The target is an AsnC family transcriptional regulator from Actinomycetes.

Target sequence: MPVDALDAKILRLLLDQPRTSVREYARVLGVARGTVQARIDRLERDGVITAYGPRLSAAALGHPLLAFVHIEVTQGHLEEVADALAEVPQIIEAFSTTGGGDLLTRVVARDAAHLEDVIQRLISLPGVVRTRTEMALRERVAHRMLPLVETVGGTDTSAGTSSGASAGSGAGKAR

Starting minibinder sequence: RKLTKKARKELRRFLNAQVAAKKFVDEEIEKYGVVDDDELDRKVKKLIKKLQGGKLILGPELTPEDLEEEEN

All structures and binding outcomes described here are computed predictions, not measurements.

The first candidate is D37→E. In the starting binder, which serves as the parent, D37 of helix 2 forms salt bridges with target R138 and R140. If D37→E is tested, it should come out about level with the parent. Glutamate keeps both bridges, suggesting that charge matters more here than side-chain length. The mutation is not retained.

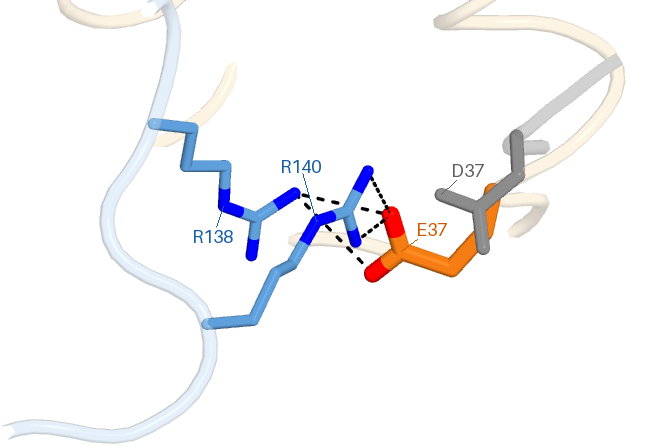
D37→E beside target R138 and R140, with the old side chain in gray, the new one in orange and target residues in blue. In every panel, a dashed line is a polar contact in that particular model; only those that persist from model to model count as bonds in the text.

K2→F + L3→A alters the binder's N-terminal loop. K2 only grazes target Q120, while L3 rests against it and hydrogen-bonds to it through the backbone. All told, this variant is predicted to bind far more weakly and is dropped. F2 finds no stable partner, and A3 touches Q120 without the hydrogen bond. Distant contacts also disappear, including the backbone bond from binder P60 to target T133. Leucine may anchor the loop, although the two mutations are not separated.

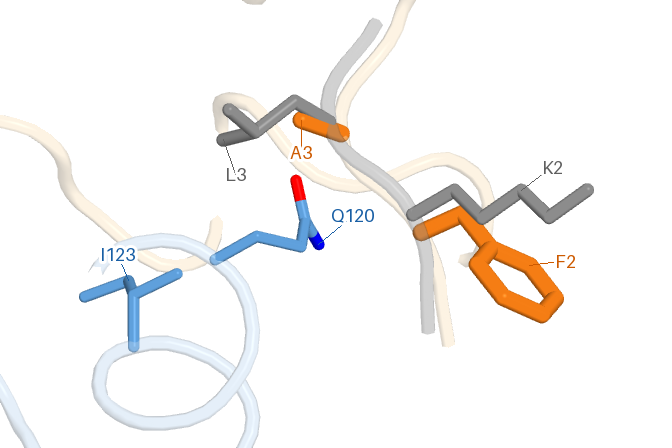
K2→F + L3→A with target Q120 and I123.

L3→V + K22→R changes the same leucine along with K22 of helix 1, which lightly brushes target P64, L65, A136 and L137. For this variant, predicted binding deteriorates, so the parent stands. R22 hydrogen-bonds to the backbone of target P64 and lies against L137, but V3, like alanine, loses the bond to Q120. A shorter side chain at position 3 may hold the loop less well.

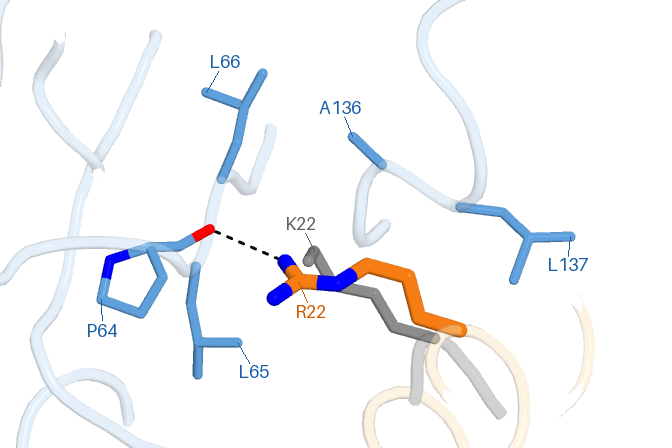
K22→R with target P64, L65, L66, A136 and L137.

V44→A + L62→F replaces a helix 2 valine that contacts target L137 and a strand leucine whose backbone pairs with target T131. The computed result is essentially unaltered binding, and neither mutation is kept. A44 scarcely reaches L137, whereas F62 maintains the pairing and adds contact with target I123. A loss and a gain may cancel, or both may be minor.

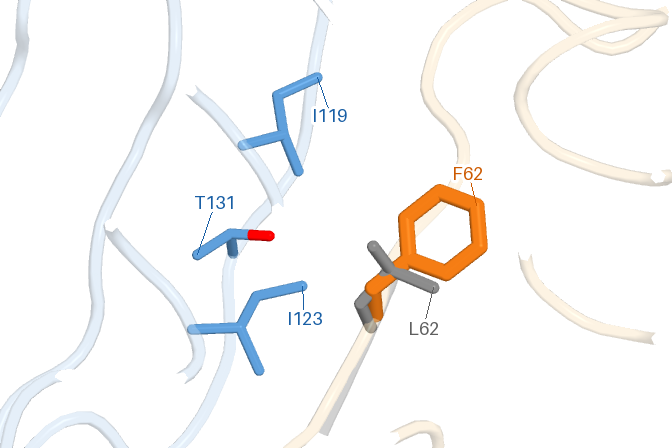
L62→F with target I119, I123 and T131.

K22→Y + D37→H exchanges the loosely engaged lysine and the aspartate that bridges target R138 and R140. Engineered into the parent, these mutations are expected to loosen binding, and they are discarded. Y22 meets target L137, but binder V25 and V44 lose it, and H37 retains only a faint contact with R140. Since glutamate is tolerated at position 37, the missing negative charge is a plausible cause, though tyrosine may contribute.

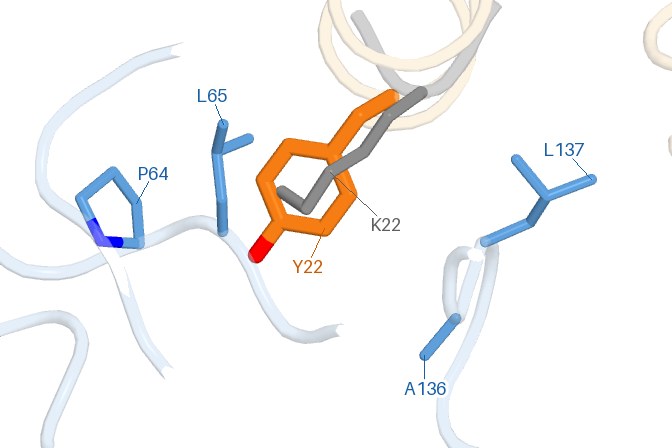
K22→Y with target P64, L65, A136 and L137.

Q18→M changes a helix 1 glutamine that lies against target M135. If tested, it should come out ahead of the parent, and it becomes the new parent. M18 contacts the same residue, while binder V25 and V44 lose contact with target L137. The gain belongs to this single mutation, probably because a flexible, nonpolar side chain suits the target methionine better than an amide does.

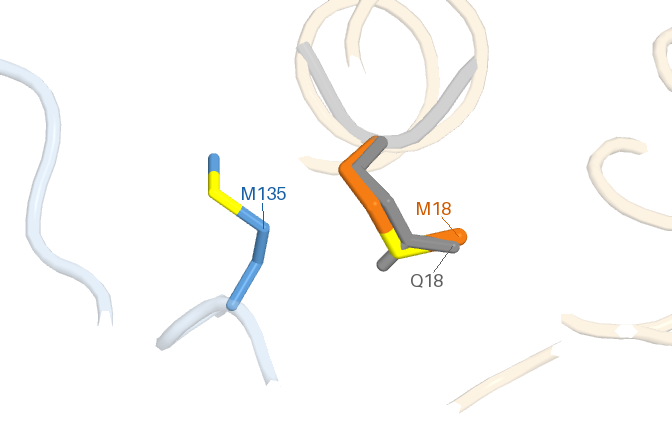
Q18→M with target M135.

D37→E is next applied to the M18 parent, where D37 still pairs with target R138 and R140. All told, the variant is predicted to bind much as the parent does, and aspartate stays. Both salt bridges again survive, consistent with flexible arginines accommodating either acid.

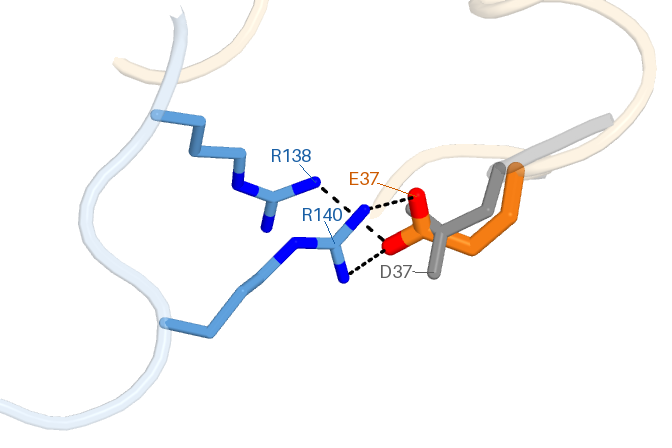
D37→E in the M18 background, with target R138 and R140.

I29→L + P60→F involves a helix 1 residue resting on target R138 and a strand residue whose backbone bonds to that of target T133. For this variant, modelled binding improves, and both mutations pass into the parent. L29 and F60 keep their predecessors' contacts. Elsewhere, binder L15 gains target I119, and binder V19 and K22 gain M135, although some packing on target R130 and S124 is lost. Helix 1 may sit more snugly, but the local contacts do not explain the gain or show which mutation provides it.

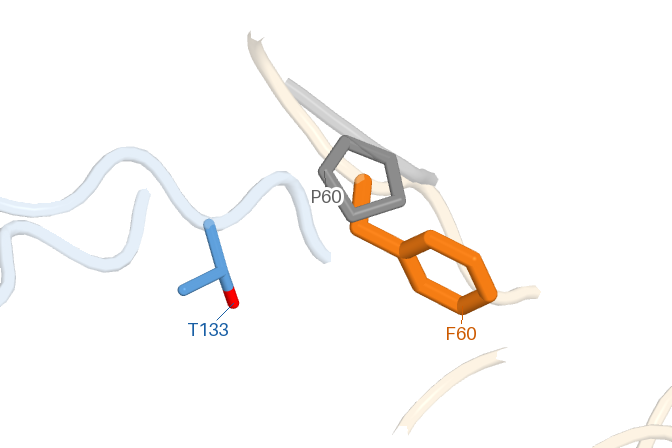
P60→F with target T133.

M18→N + G59→S changes the methionine on target M135 and a loop glycine that skims target R132, T133 and E134. The computed result is about the same binding, so the parent is unchanged. N18 still touches M135, but binder V19 and K22 no longer do. S59 settles against R132 and E134, while binder E61 loses its salt bridge to R132. The serine's contacts may offset a return to an amide at position 18.

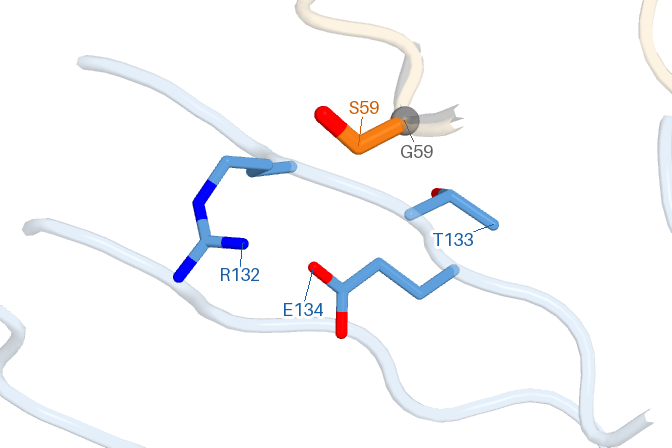
G59→S with target R132, T133 and E134.

In N16→R + L62→A, the original helix 1 asparagine has only marginal contact with target A112, while the strand leucine touches target I123 and pairs with T131. Engineered into the parent, the mutations weaken predicted binding and are not kept. R16 has no persistent partner, and A62 retains both interactions, so the contacts offer no clear explanation. Alanine may bury less nonpolar surface than leucine or phenylalanine, but a cost from arginine cannot be excluded.

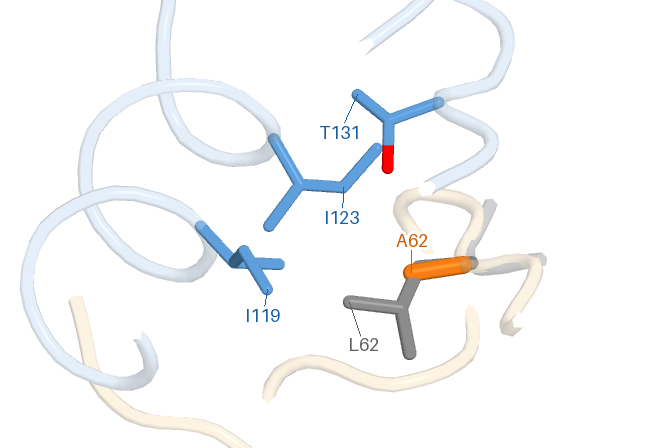
L62→A with target I119, I123 and T131.

V25→I + D26→E alters neighbors in helix 1, where V25 leans on target R138 and D26 just reaches target L137. If tested, this candidate should rank ahead of the parent, which it replaces. I25 contacts both L137 and R138, binder M18 and A21 also pick up L137, and E26 makes no lasting contact. The larger isoleucine plausibly completes a hydrophobic cluster around L137, although glutamate could also help by favoring the helix.

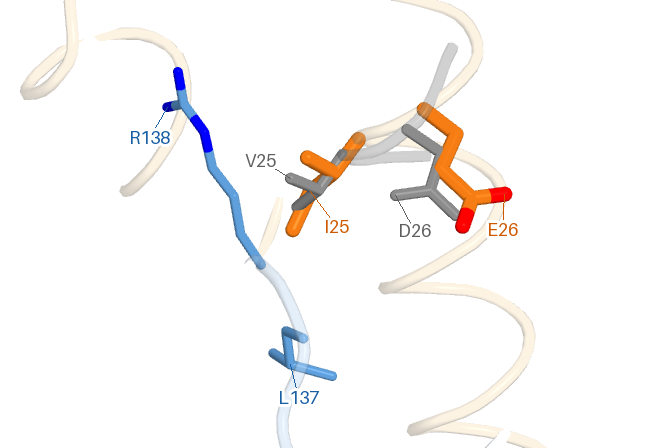
V25→I + D26→E with target L137 and R138.

M18→I + L67→F replaces the methionine now spanning target M135 and L137 and a loop leucine lying on target I123 and S124. All told, the variant is expected to bind far more weakly and is rejected. I18 keeps only M135, and F67 only I123. Binder L3, L11 and L15 also lose packing against target Q120, E116 and I119, respectively. The branched isoleucine, the bulky ring or both may shift the binder along the target helix.

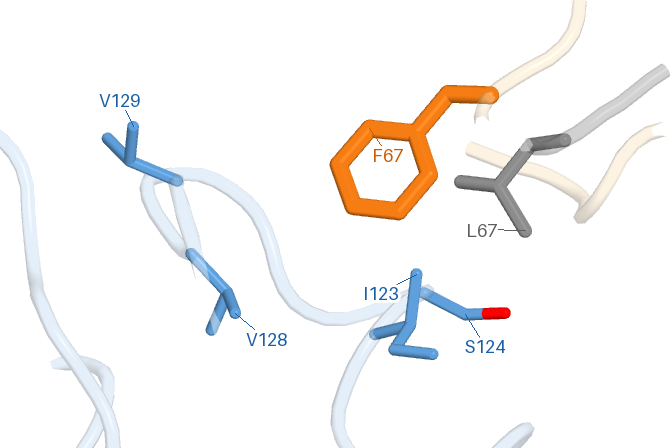
L67→F with target I123, S124, V128 and V129.

K22→I + F60→L changes a lysine that now rests on target L65 and M135, together with the strand residue paired with target T133. For this variant, predicted binding declines, and the parent is retained. L60 preserves the backbone bond. I22 contacts target L137 instead, while binder M18 and A21 lose L137 and binder V19 loses M135. Isoleucine may disturb the cluster there, though removing the phenylalanine may also matter.

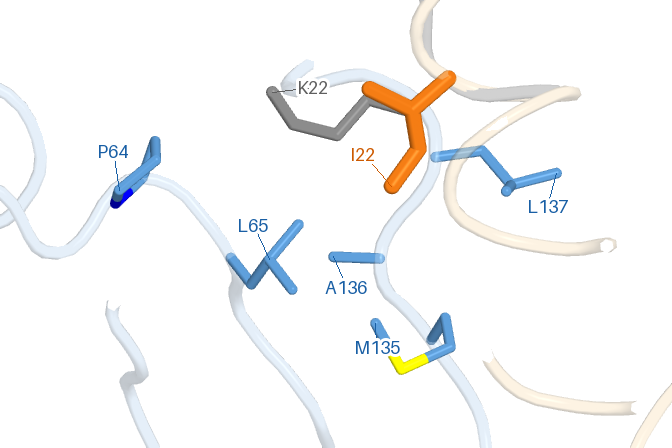
K22→I with target P64, L65, M135, A136 and L137.

A21→F + E61→W substitutes the helix 1 alanine against target L137 and the strand glutamate that forms salt bridges with target R130 and R132. The computed result is much weaker binding, and neither mutation advances. W61 lies across target R130, T131 and R132 but cannot pair with their charges. F21 keeps L137, while binder M18 loses it. Lost charge pairing and crowding at position 21 are both plausible causes.

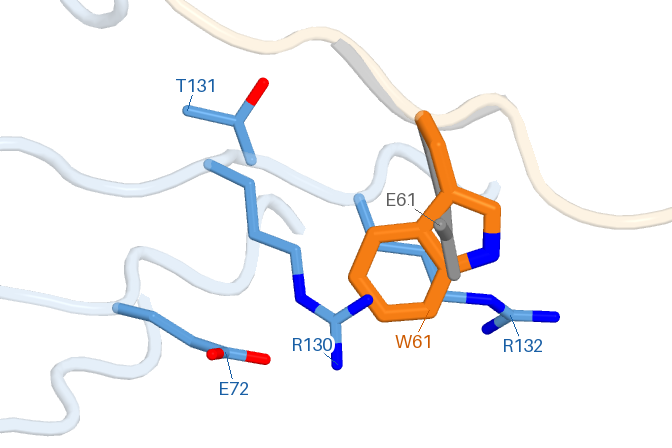
E61→W with target E72, R130, T131 and R132.

R8→W + A21→E changes the same alanine and a helix 1 arginine that lies against target E116. Engineered into the parent, the pair is predicted to loosen binding greatly and is set aside. W8 hydrogen-bonds to E116 and E21 still touches L137, but binder L3 loses its bond to target Q120, and binder L15 and M18 lose target A112 and L137, respectively. Removing a positive charge near E116 and placing a negative one against a leucine may each be costly.

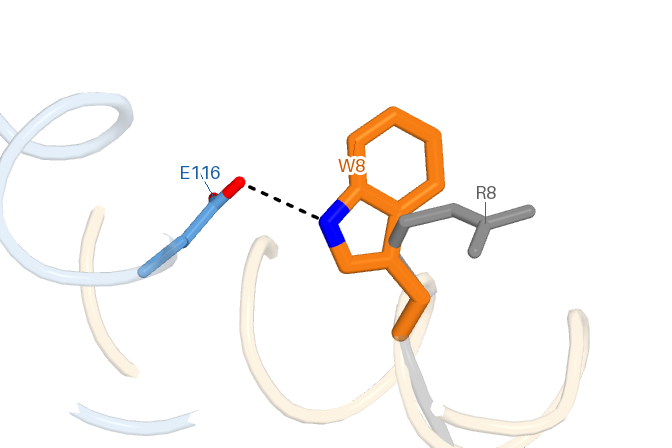
R8→W with target E116.

The best design overall carries Q18→M + V25→I + D26→E + I29→L + P60→F. It is predicted to bind far better than the starting design, and its interface is modelled with confidence.

Final sequence: RKLTKKARKELRRFLNAMVAAKKFIEEELEKYGVVDDDELDRKVKKLIKKLQGGKLILGFELTPEDLEEEEN

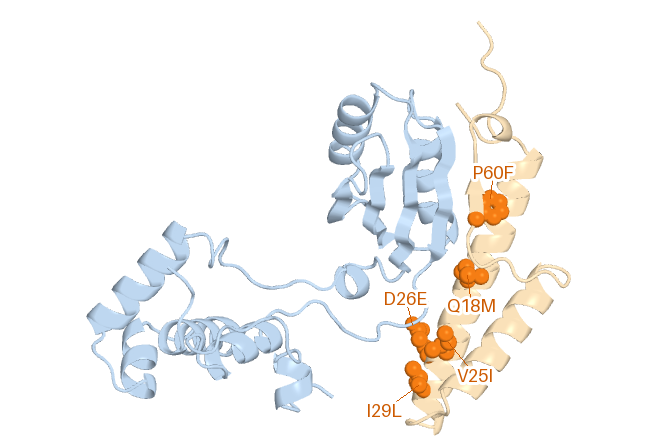
The final complex, with the target in pale blue, the binder in pale orange and side chains that differ from the start as orange spheres.

The predictions favor a binder that presents a largely nonpolar helix face to this target. Binder L11 and L15 cover the target helix around E116 and I119, while M18, V19, A21, K22 and I25 gather around target L65, M135 and L137. Methionine at position 18 is the only gain isolated by a single mutation. Paired mutations suggest a small residue at 21, lysine at 22, isoleucine at 25, and leucine at 29 with phenylalanine at 60. The binder strand pairs with target T133 and T131 through the backbones of positions 60 and 62, with leucine or phenylalanine tolerated at 62, and binder leucines 3 and 67 appear to secure the loops.

Complementary charge also seems favored: either acid at binder position 37 for target R138 and R140, glutamate at 61 for target R130 and R132, and arginine at 8 near target E116. The changes to avoid, each inferred from paired mutations, are removing these charges, shortening binder L3 or L62, placing bulk or charge at 21, and combining isoleucine at 18 with phenylalanine at 67.